# Reading an antibody interface, edit by edit

The target is the FAD-binding FR-type domain of the electron transfer subunit of probable dihydroorotate dehydrogenase B (NAD(+)) from Methanopyrus kandleri: VKPIPAEVVENREECERTIVLRLRPERPIRWEPGQFLMLGISGVDEKPMAFSGGDDREFELTIEIVGPFTERCADLEPGDVVWVRGPYGKPFEV

The starting binder is an antibody Fv: VH: QVQLVQSGAEVKKPGSSVKVSCKASGGTFNRKRFNWVRQAPGQGLEWMGGIRPLFGTKNYAQKFQGRVTITADKSTSTAYMELSSLRSEDTAVYYCARLSWTIGAVGWYLDVWGQGTTVTVSS VL: QSVLTQPPSASGTPGQRVTISCSGSSSFMGTRYINWYQQLPGTAPKLLIYDNNQRASGVPDRFSGSKSGTSASLAISGLQSEDEADYYCAATADDSLDVVFGGGIKLTVL

Predicted starting complex, target first:
Amino acid sequence: VKPIPAEVVENREECERTIVLRLRPERPIRWEPGQFLMLGISGVDEKPMAFSGGDDREFELTIEIVGPFTERCADLEPGDVVWVRGPYGKPFEV
Amino acid sequence: QVQLVQSGAEVKKPGSSVKVSCKASGGTFNRKRFNWVRQAPGQGLEWMGGIRPLFGTKNYAQKFQGRVTITADKSTSTAYMELSSLRSEDTAVYYCARLSWTIGAVGWYLDVWGQGTTVTVSS
Amino acid sequence: QSVLTQPPSASGTPGQRVTISCSGSSSFMGTRYINWYQQLPGTAPKLLIYDNNQRASGVPDRFSGSKSGTSASLAISGLQSEDEADYYCAATADDSLDVVFGGGIKLTVL
């Protein structure tokens, strides 16, 4: 699946070692609770991240800061462009 | 524009301690990293350590381990560096600087510097 | 002594091209990106070059950086009197975010 650009809308502290990124993808991405997407930063890396809120036009990823890629996620600012592909994984059972 | 404004010059006696403040304005504080770099008269830049306010995590240069304490106050967007057991060789200008990465870059760099705080240690 | 080694001084005349060097061990240089800072007399340092060869915002294109093997270089073309300053190379560890500075080089414009 080809990655698409997504704009960072918000980057906020959730709790110790954890942030929430709110993203607006260039095109809607339909997802369900329990699924994940691949979050990419150009020139750096790409990692799986769980959807934690929002809808298909603007969604949130909850990210634990544990290594070099997620350290860079903590520095993202509103207006920055990242790359996303997905959704992947099985939704939670209803 | 992000600015870092430091506390004023200090004159200290050997054996005492000094605490320098660095107030950030015009940008994000909690998620960034704030570092302390000193420069003795006629000498080069020497990194002392840093803090990420969001987590309170710190890294210190080995030379200063045990004598330096770096802290941050998220409510005032202010970082602090305290150096204890002062000696005459601690006479220097102390800079705070923000360590950043931005989209399009790969590595980390000190993008914004405070004006510096002169600390003089004399008997 | 210093992990990053710089000569203590360099000089040039207005209009000349001058190259300022910075070296380290292969293990150190192979895993890190080199930044360059300019410190004009009596002022705080400022970022000049990041990621080996990228100019910081507002830096004239006569400043350029490169890295090859165990060496990094800052080149200044069309040297001007206001380029007289101290120049520091530096590197930041990707995982620990520790910062290392070179010893600095005083550039004199004659």
């Amino acid at each position: 699946v080809k990655p698409i650009p997504a704009e960072v809308v918000e980057n906020r502290e959730e709790c110790e070692r954890t942030i929430v990124l709110r993203l607006r993808p260039e095109r809607p991405i339909r997802w369900e609770p329990g699924q994940f997407l691949m979050l990419g930063i150009s020139g750096v890396d790409e990692k799986p991240m769980a959807f934690s809120g929002g809808d298909d036009r603007e969604f949130e990823l909850t990210i634990e800061i544990v290594g070099p890629f997620t350290e860079r996620c903590a520095d993202l600012e509103p207006g920055d462009v990242v790359w996303v592909r997905g959704p992947y994984g099985k939704p939670f059972e209803v | 524009q992000v600015q870092l404004v430091q506390s004023g010059a200090e004159v200290k006696k050997p054996g005492s301690s000094v605490k320098v403040s660095c107030k950030a304005s015009g940008g994000t504080f909690n998620r960034k990293r704030f570092n302390w770099v000193r420069q003795a008269p006629g000498q080069g830049l020497e990194w002392m350590g840093g803090i990420r306010p969001l987590f309170g995590t710190k890294n210190y240069a080995q030379k200063f381990q045990g004598r330096v304490t770096i802290t941050a106050d998220k409510s005032t967007s202010t970082a602090y560096m305290e150096l204890s057991s002062l000696r005459s060789e601690d006479t220097a200008v102390y800079y705070c600087a923000r360590l950043s990465w931005t989209i399009g870059a790969v590595g980390w760099y000190l993008d914004v510097w405070g004006q510096g705080t002169t600390v003089t240690v004399s008997s | 002594q210093s992990v990053l080694t710089q000569p203590p001084s360099a000089s040039g005349t207005p209009g000349q091209r001058v190259t300022i060097s910075c070296s380290g061990s292969s293990s150190f240089m192979g895993t890190r990106y080199i930044n360059w800072y300019q410190q004009l007399p009596g002022t705080a340092p400022k970022l000049l070059i990041y990621d080996n060869n990228q100019r910081a915002s507002g830096v004239p294109d006569r400043f350029s950086g490169s890295k090859s093997g165990t060496s990094a270089s800052l080149a200044i073309s069309g040297l001007q009197s206001e380029d007289e300053a101290d120049y520091y190379c530096a590197a930041t560890a990707d995982d620990s975010l520790d910062v290392v500075f070179g010893g600095g080089i005083k550039l004199t414009v004659l």

H: and L: mark the binder's heavy and light chains, and target residues have no prefix. Numbering is sequential along each chain.

The site centers on a target helix carrying P68, E71, R72 and D75. Around it lie strand residues N11, E13, I41 and D80 and loop residues R17, I65 and E77. All structures and outcomes here are computed predictions, not measurements. Each round edits the running best, initially the starting binder.

## Round 1: H:R31Y

Relative to the running best, is H:R31Y predicted to bind more tightly or more loosely?

Prediction: More loosely. In CDR-H1, H:R31 hydrogen-bonds to the backbone of N11, A74 and L76 and forms a salt bridge with E77. Tyrosine lacks arginine's charge and multiple donors, a plausible cause, but the variant's placement is too uncertain to describe its contacts. Arginine stays.

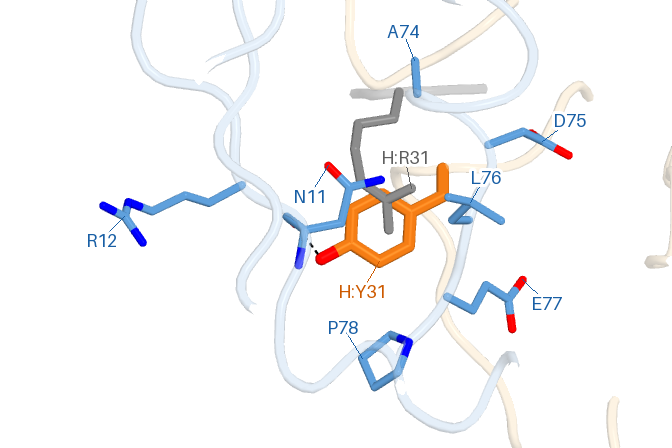
H:R31Y near N11, A74, L76 and E77, with the old side chain gray, the new one orange and target residues blue. Throughout, dashed lines are the polar contacts of just the one model drawn; a bond that most other predictions lack is treated as absent in the text.

## Round 2: H:R52L

Does H:R52L improve predicted binding?

Prediction: Yes, greatly, and it becomes the running best. This CDR-H2 position trades a salt bridge with E71 for packing against it. Since H:R33 already pairs with E71, a nonpolar neighbor may suit it better than another positive charge. Contacts also shift in CDR-H1, where H:K32 switches its salt bridge from E77 to D75.

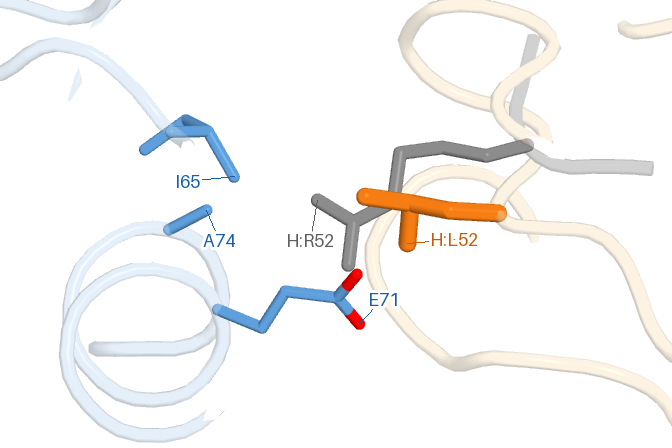
H:R52L with I65, E71 and A74.

## Round 3: H:F55V

What is the predicted binding verdict on H:F55V?

Prediction: Indifferent, with no real change. The CDR-H2 ring lies against E13, E16 through I19, and I65, while valine reaches only R17 and I65. New contacts from H:N30 and H:L54 to E13 may compensate. Phenylalanine stays.

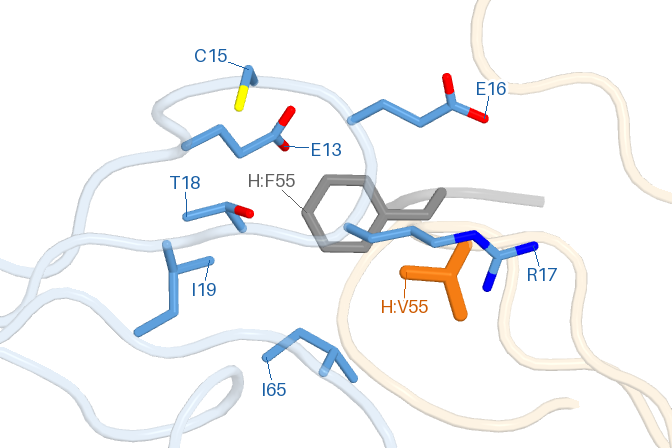
H:F55V with E13, E16 through I19, and I65.

## Round 4: H:R33N

True or false: does H:R33N weaken predicted binding?

Prediction: True, it becomes weaker. In CDR-H1, the salt bridge with E71 becomes a hydrogen bond. A short, neutral amide seems a poor substitute for arginine beside this carboxylate, and the edit is dropped.

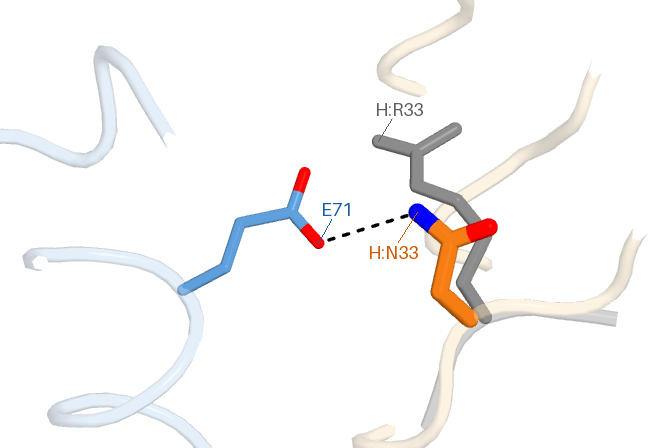
H:R33N with E71.

## Round 5: H:W108L

Is H:W108L modelled as a tighter or a looser binder than the running best?

Prediction: Looser. The CDR-H3 tryptophan spans P68, E71 and R72 on the helix, whereas leucine meets only R72. The smaller side chain probably covers too little of this surface, so tryptophan remains.

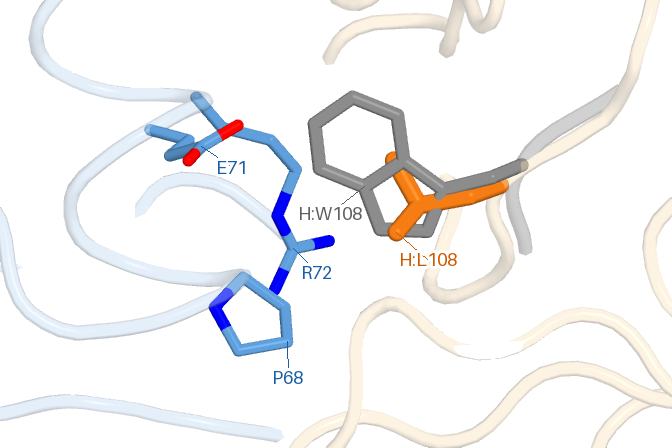
H:W108L with P68, E71 and R72.

## Round 6: H:W108F

Is H:W108F expected to bind the target better?

Prediction: No, it binds worse and is set aside. Phenylalanine keeps P68 and R72 but loses E71. Together with leucine, it suggests that the larger indole matters and that an aromatic ring alone is insufficient.

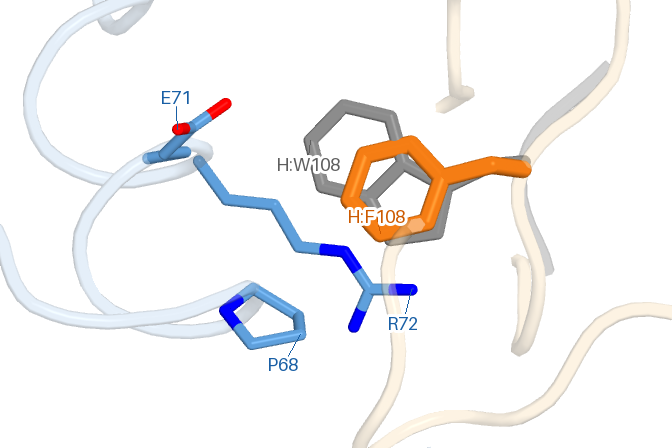
H:W108F with P68, E71 and R72.

## Round 7: H:V106P

What is the computed binding verdict on H:V106P?

Prediction: Favorable, with stronger binding, and the edit carries forward. Both residues hydrogen-bond to R72 through their backbone, so contacts do not explain the gain. Proline may steady CDR-H3 in a suitable shape.

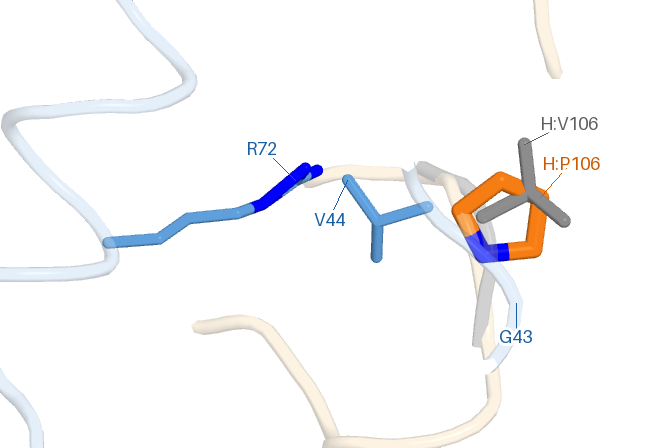
H:V106P with G43, V44 and R72.

## Round 8: H:F34I

Is it true that H:F34I weakens predicted binding?

Prediction: False; binding barely shifts. Neither side chain at this CDR-H1 position makes lasting contact with the target. Although H:K74 gains a salt bridge with E13, the running best is unchanged.

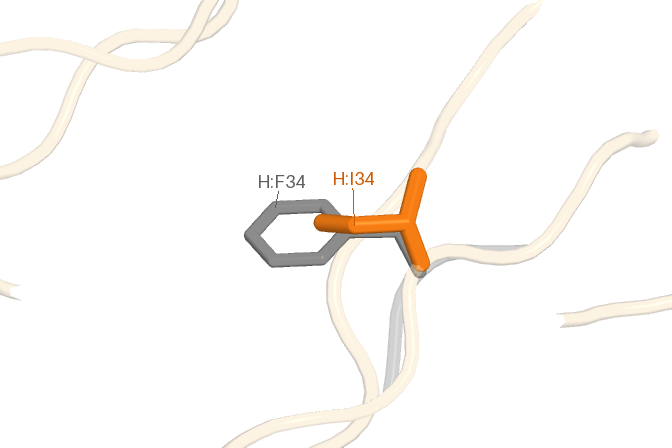
H:F34I, with no target residue close enough to draw.

## Round 9: H:R33K

Against the running best, is H:R33K predicted to be tighter or looser?

Prediction: Looser, so arginine stays. Lysine keeps the positive charge but only grazes E71, and H:L52 also loses its packing there. Arginine's reach and flat guanidinium group appear to matter beyond charge alone.

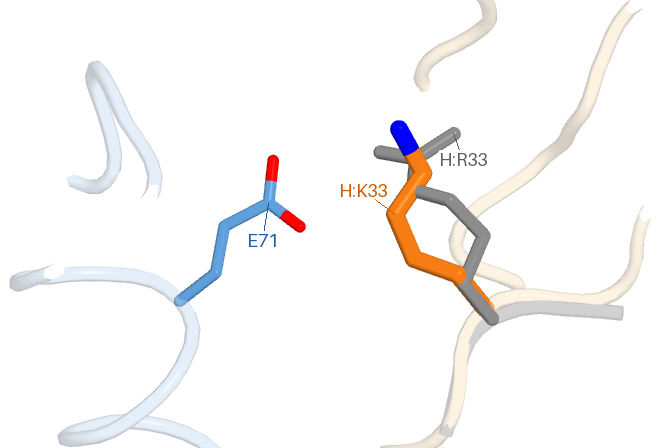
H:R33K with E71.

## Round 10: H:T57I

Does H:T57I improve modelled binding?

Prediction: Yes, binding goes up, and the edit joins the running best. Threonine in CDR-H2 only brushes R17, while isoleucine rests against R17 and I65. Its larger nonpolar surface probably suits I65 and the hydrocarbon stretch of R17.

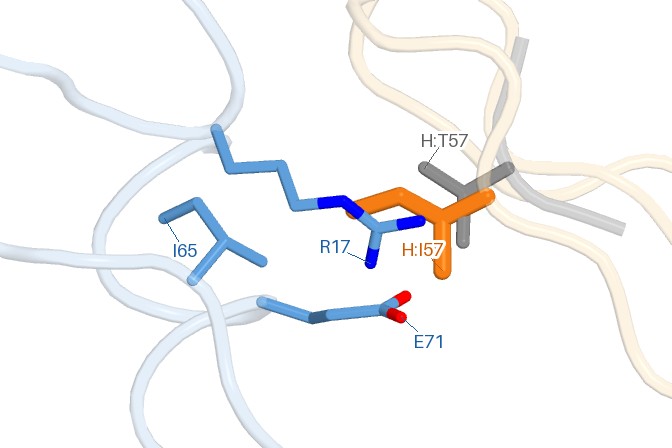
H:T57I with R17, I65 and E71.

## Round 11: H:F55D

What is the expected binding verdict on H:F55D?

Prediction: Indifferent, and phenylalanine is retained. Aspartate keeps only the R17 contact, and H:L54 replaces H:I57 against I65. As with valine, the ring's broad footprint seems dispensable.

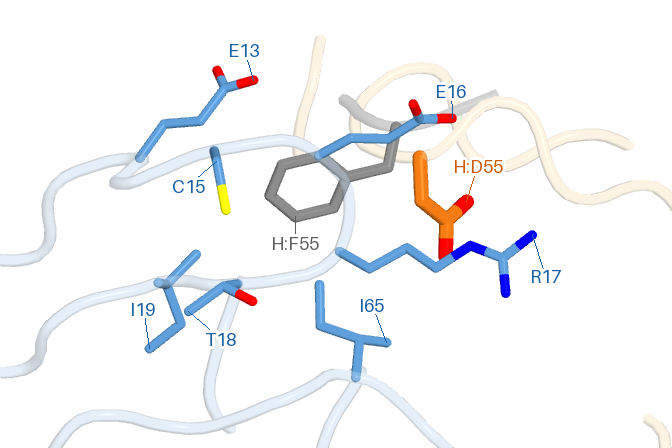
H:F55D with E13, E16 through I19, and I65.

## Round 12: H:G107L

True or false: is H:G107L predicted to be a weaker binder?

Prediction: True, and glycine stays. Both residues scarcely reach R72, leaving the loss unexplained by contacts. Glycine may permit a CDR-H3 backbone shape that leucine strains.

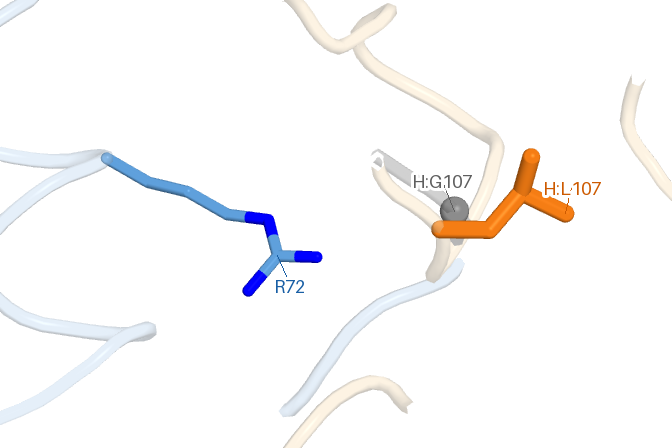
H:G107L with R72.

## Round 13: H:R33Y

Is H:R33Y expected to bind more tightly or more loosely than the running best?

Prediction: Far more loosely, and the edit is dropped. The E71 salt bridge disappears, tyrosine finds no stable target contact, and the binder sits differently on the target. That suggests the arginine helps set the antibody's orientation.

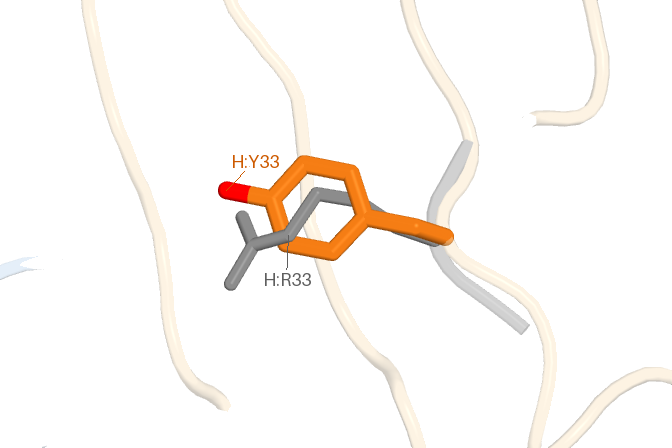
H:R33Y, with the old binder laid onto the new pose and no target residue close enough to draw.

## Round 14: L:L97W

Does L:L97W raise predicted affinity?

Prediction: No, it binds worse, so leucine stays. In CDR-L3, leucine rests on P68 and E71. Tryptophan keeps both, reaches G67 and hydrogen-bonds to E71, while H:W108 loses its E71 contact. Crowding is possible, though the contacts do not settle the cause.

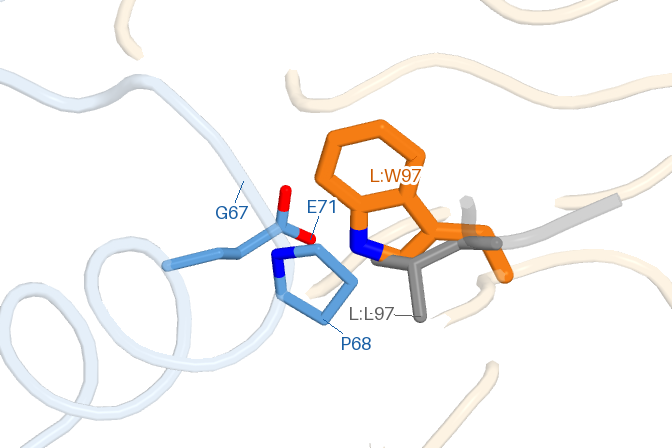
L:L97W with G67, P68 and E71.

## Round 15: L:D95Y

What is the modelled binding verdict on L:D95Y?

Prediction: Indifferent, and the running best stands. Either CDR-L3 residue only skims P68. H:W108 loses its E71 contact here too, so that loss alone is unlikely to explain the previous round.

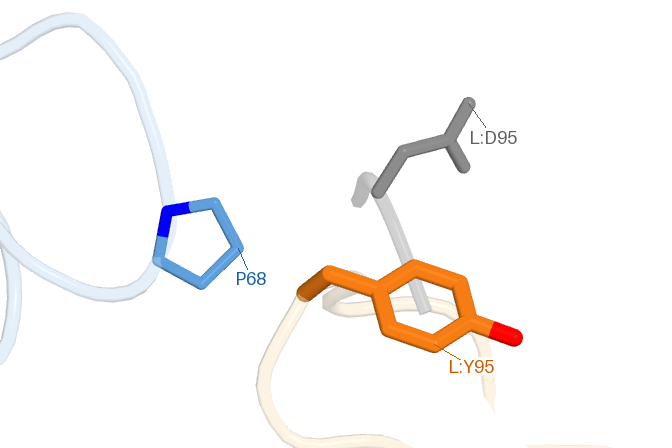
L:D95Y with P68.

## Round 16: H:W101Q

Is it true that H:W101Q weakens computed binding?

Prediction: True, by a large margin, so tryptophan stays. This CDR-H3 ring packs against I41, R72, D75 and L76 and hydrogen-bonds to D75. Glutamine hydrogen-bonds to R72 and D75 but packs only against R72. Even with new backbone hydrogen bonds from H:A105 and H:G107 to R72, polar contacts apparently cannot replace covering the hydrophobic I41 and L76.

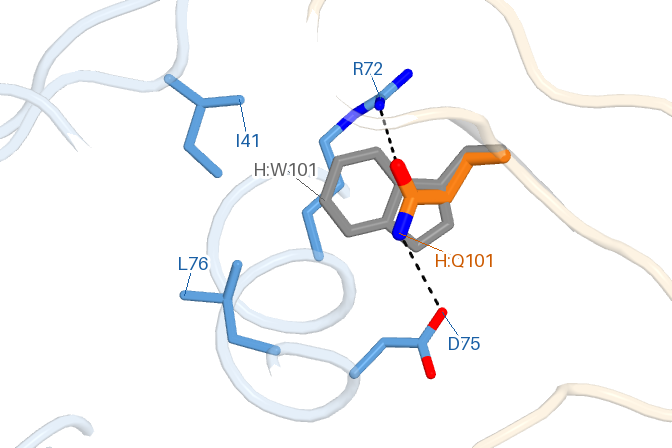
H:W101Q with I41, R72, D75 and L76.

## Round 17: H:I103M

Relative to the running best, is H:I103M predicted to be tighter or looser?

Prediction: Neither; affinity is about the same, and isoleucine stays. Methionine keeps the D80 contact and loses I41, suggesting some tolerance at this CDR-H3 position.

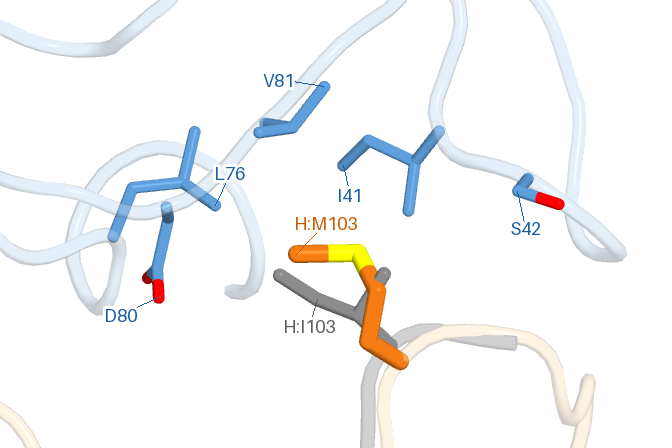
H:I103M with I41, S42, L76, D80 and V81.

## What this target wants

The overall best combines H:R52L, H:V106P and H:T57I and is predicted to bind far better than the start: VH: QVQLVQSGAEVKKPGSSVKVSCKASGGTFNRKRFNWVRQAPGQGLEWMGGILPLFGIKNYAQKFQGRVTITADKSTSTAYMELSSLRSEDTAVYYCARLSWTIGAPGWYLDVWGQGTTVTVSS VL: QSVLTQPPSASGTPGQRVTISCSGSSSFMGTRYINWYQQLPGTAPKLLIYDNNQRASGVPDRFSGSKSGTSASLAISGLQSEDEADYYCAATADDSLDVVFGGGIKLTVL

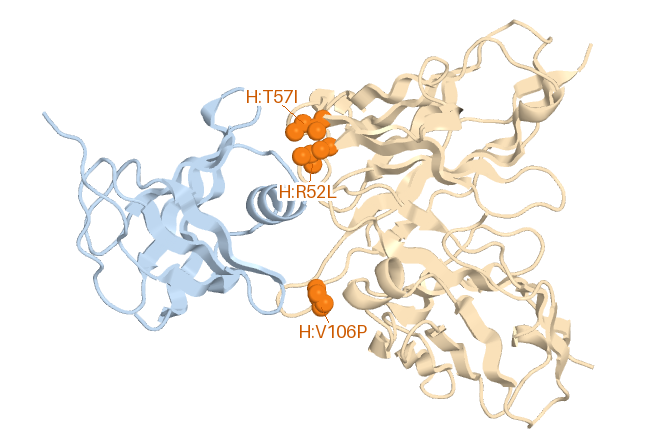
The whole final complex, with the target pale blue, the binder pale orange and side chains that differ from the start as orange spheres.

The predictions favor arginine at H:33 to pair with E71, with leucine at H:52 packing against the same residue. They favor tryptophan at H:101 over I41 and L76, and at H:108 along the helix. Arginine suits H:31, where it hydrogen-bonds to the target backbone, and isoleucine suits H:57, beside R17 and I65. Proline at H:106 and glycine at H:107 are preferred, perhaps for loop shape.

Predicted binding changes little with the edits tried at H:34, H:55, H:103 and L:95. The predictions argue against replacing H:R31 or H:R33, shrinking H:W101 or H:W108, restoring arginine at H:52, or adding bulk at H:107 or L:97.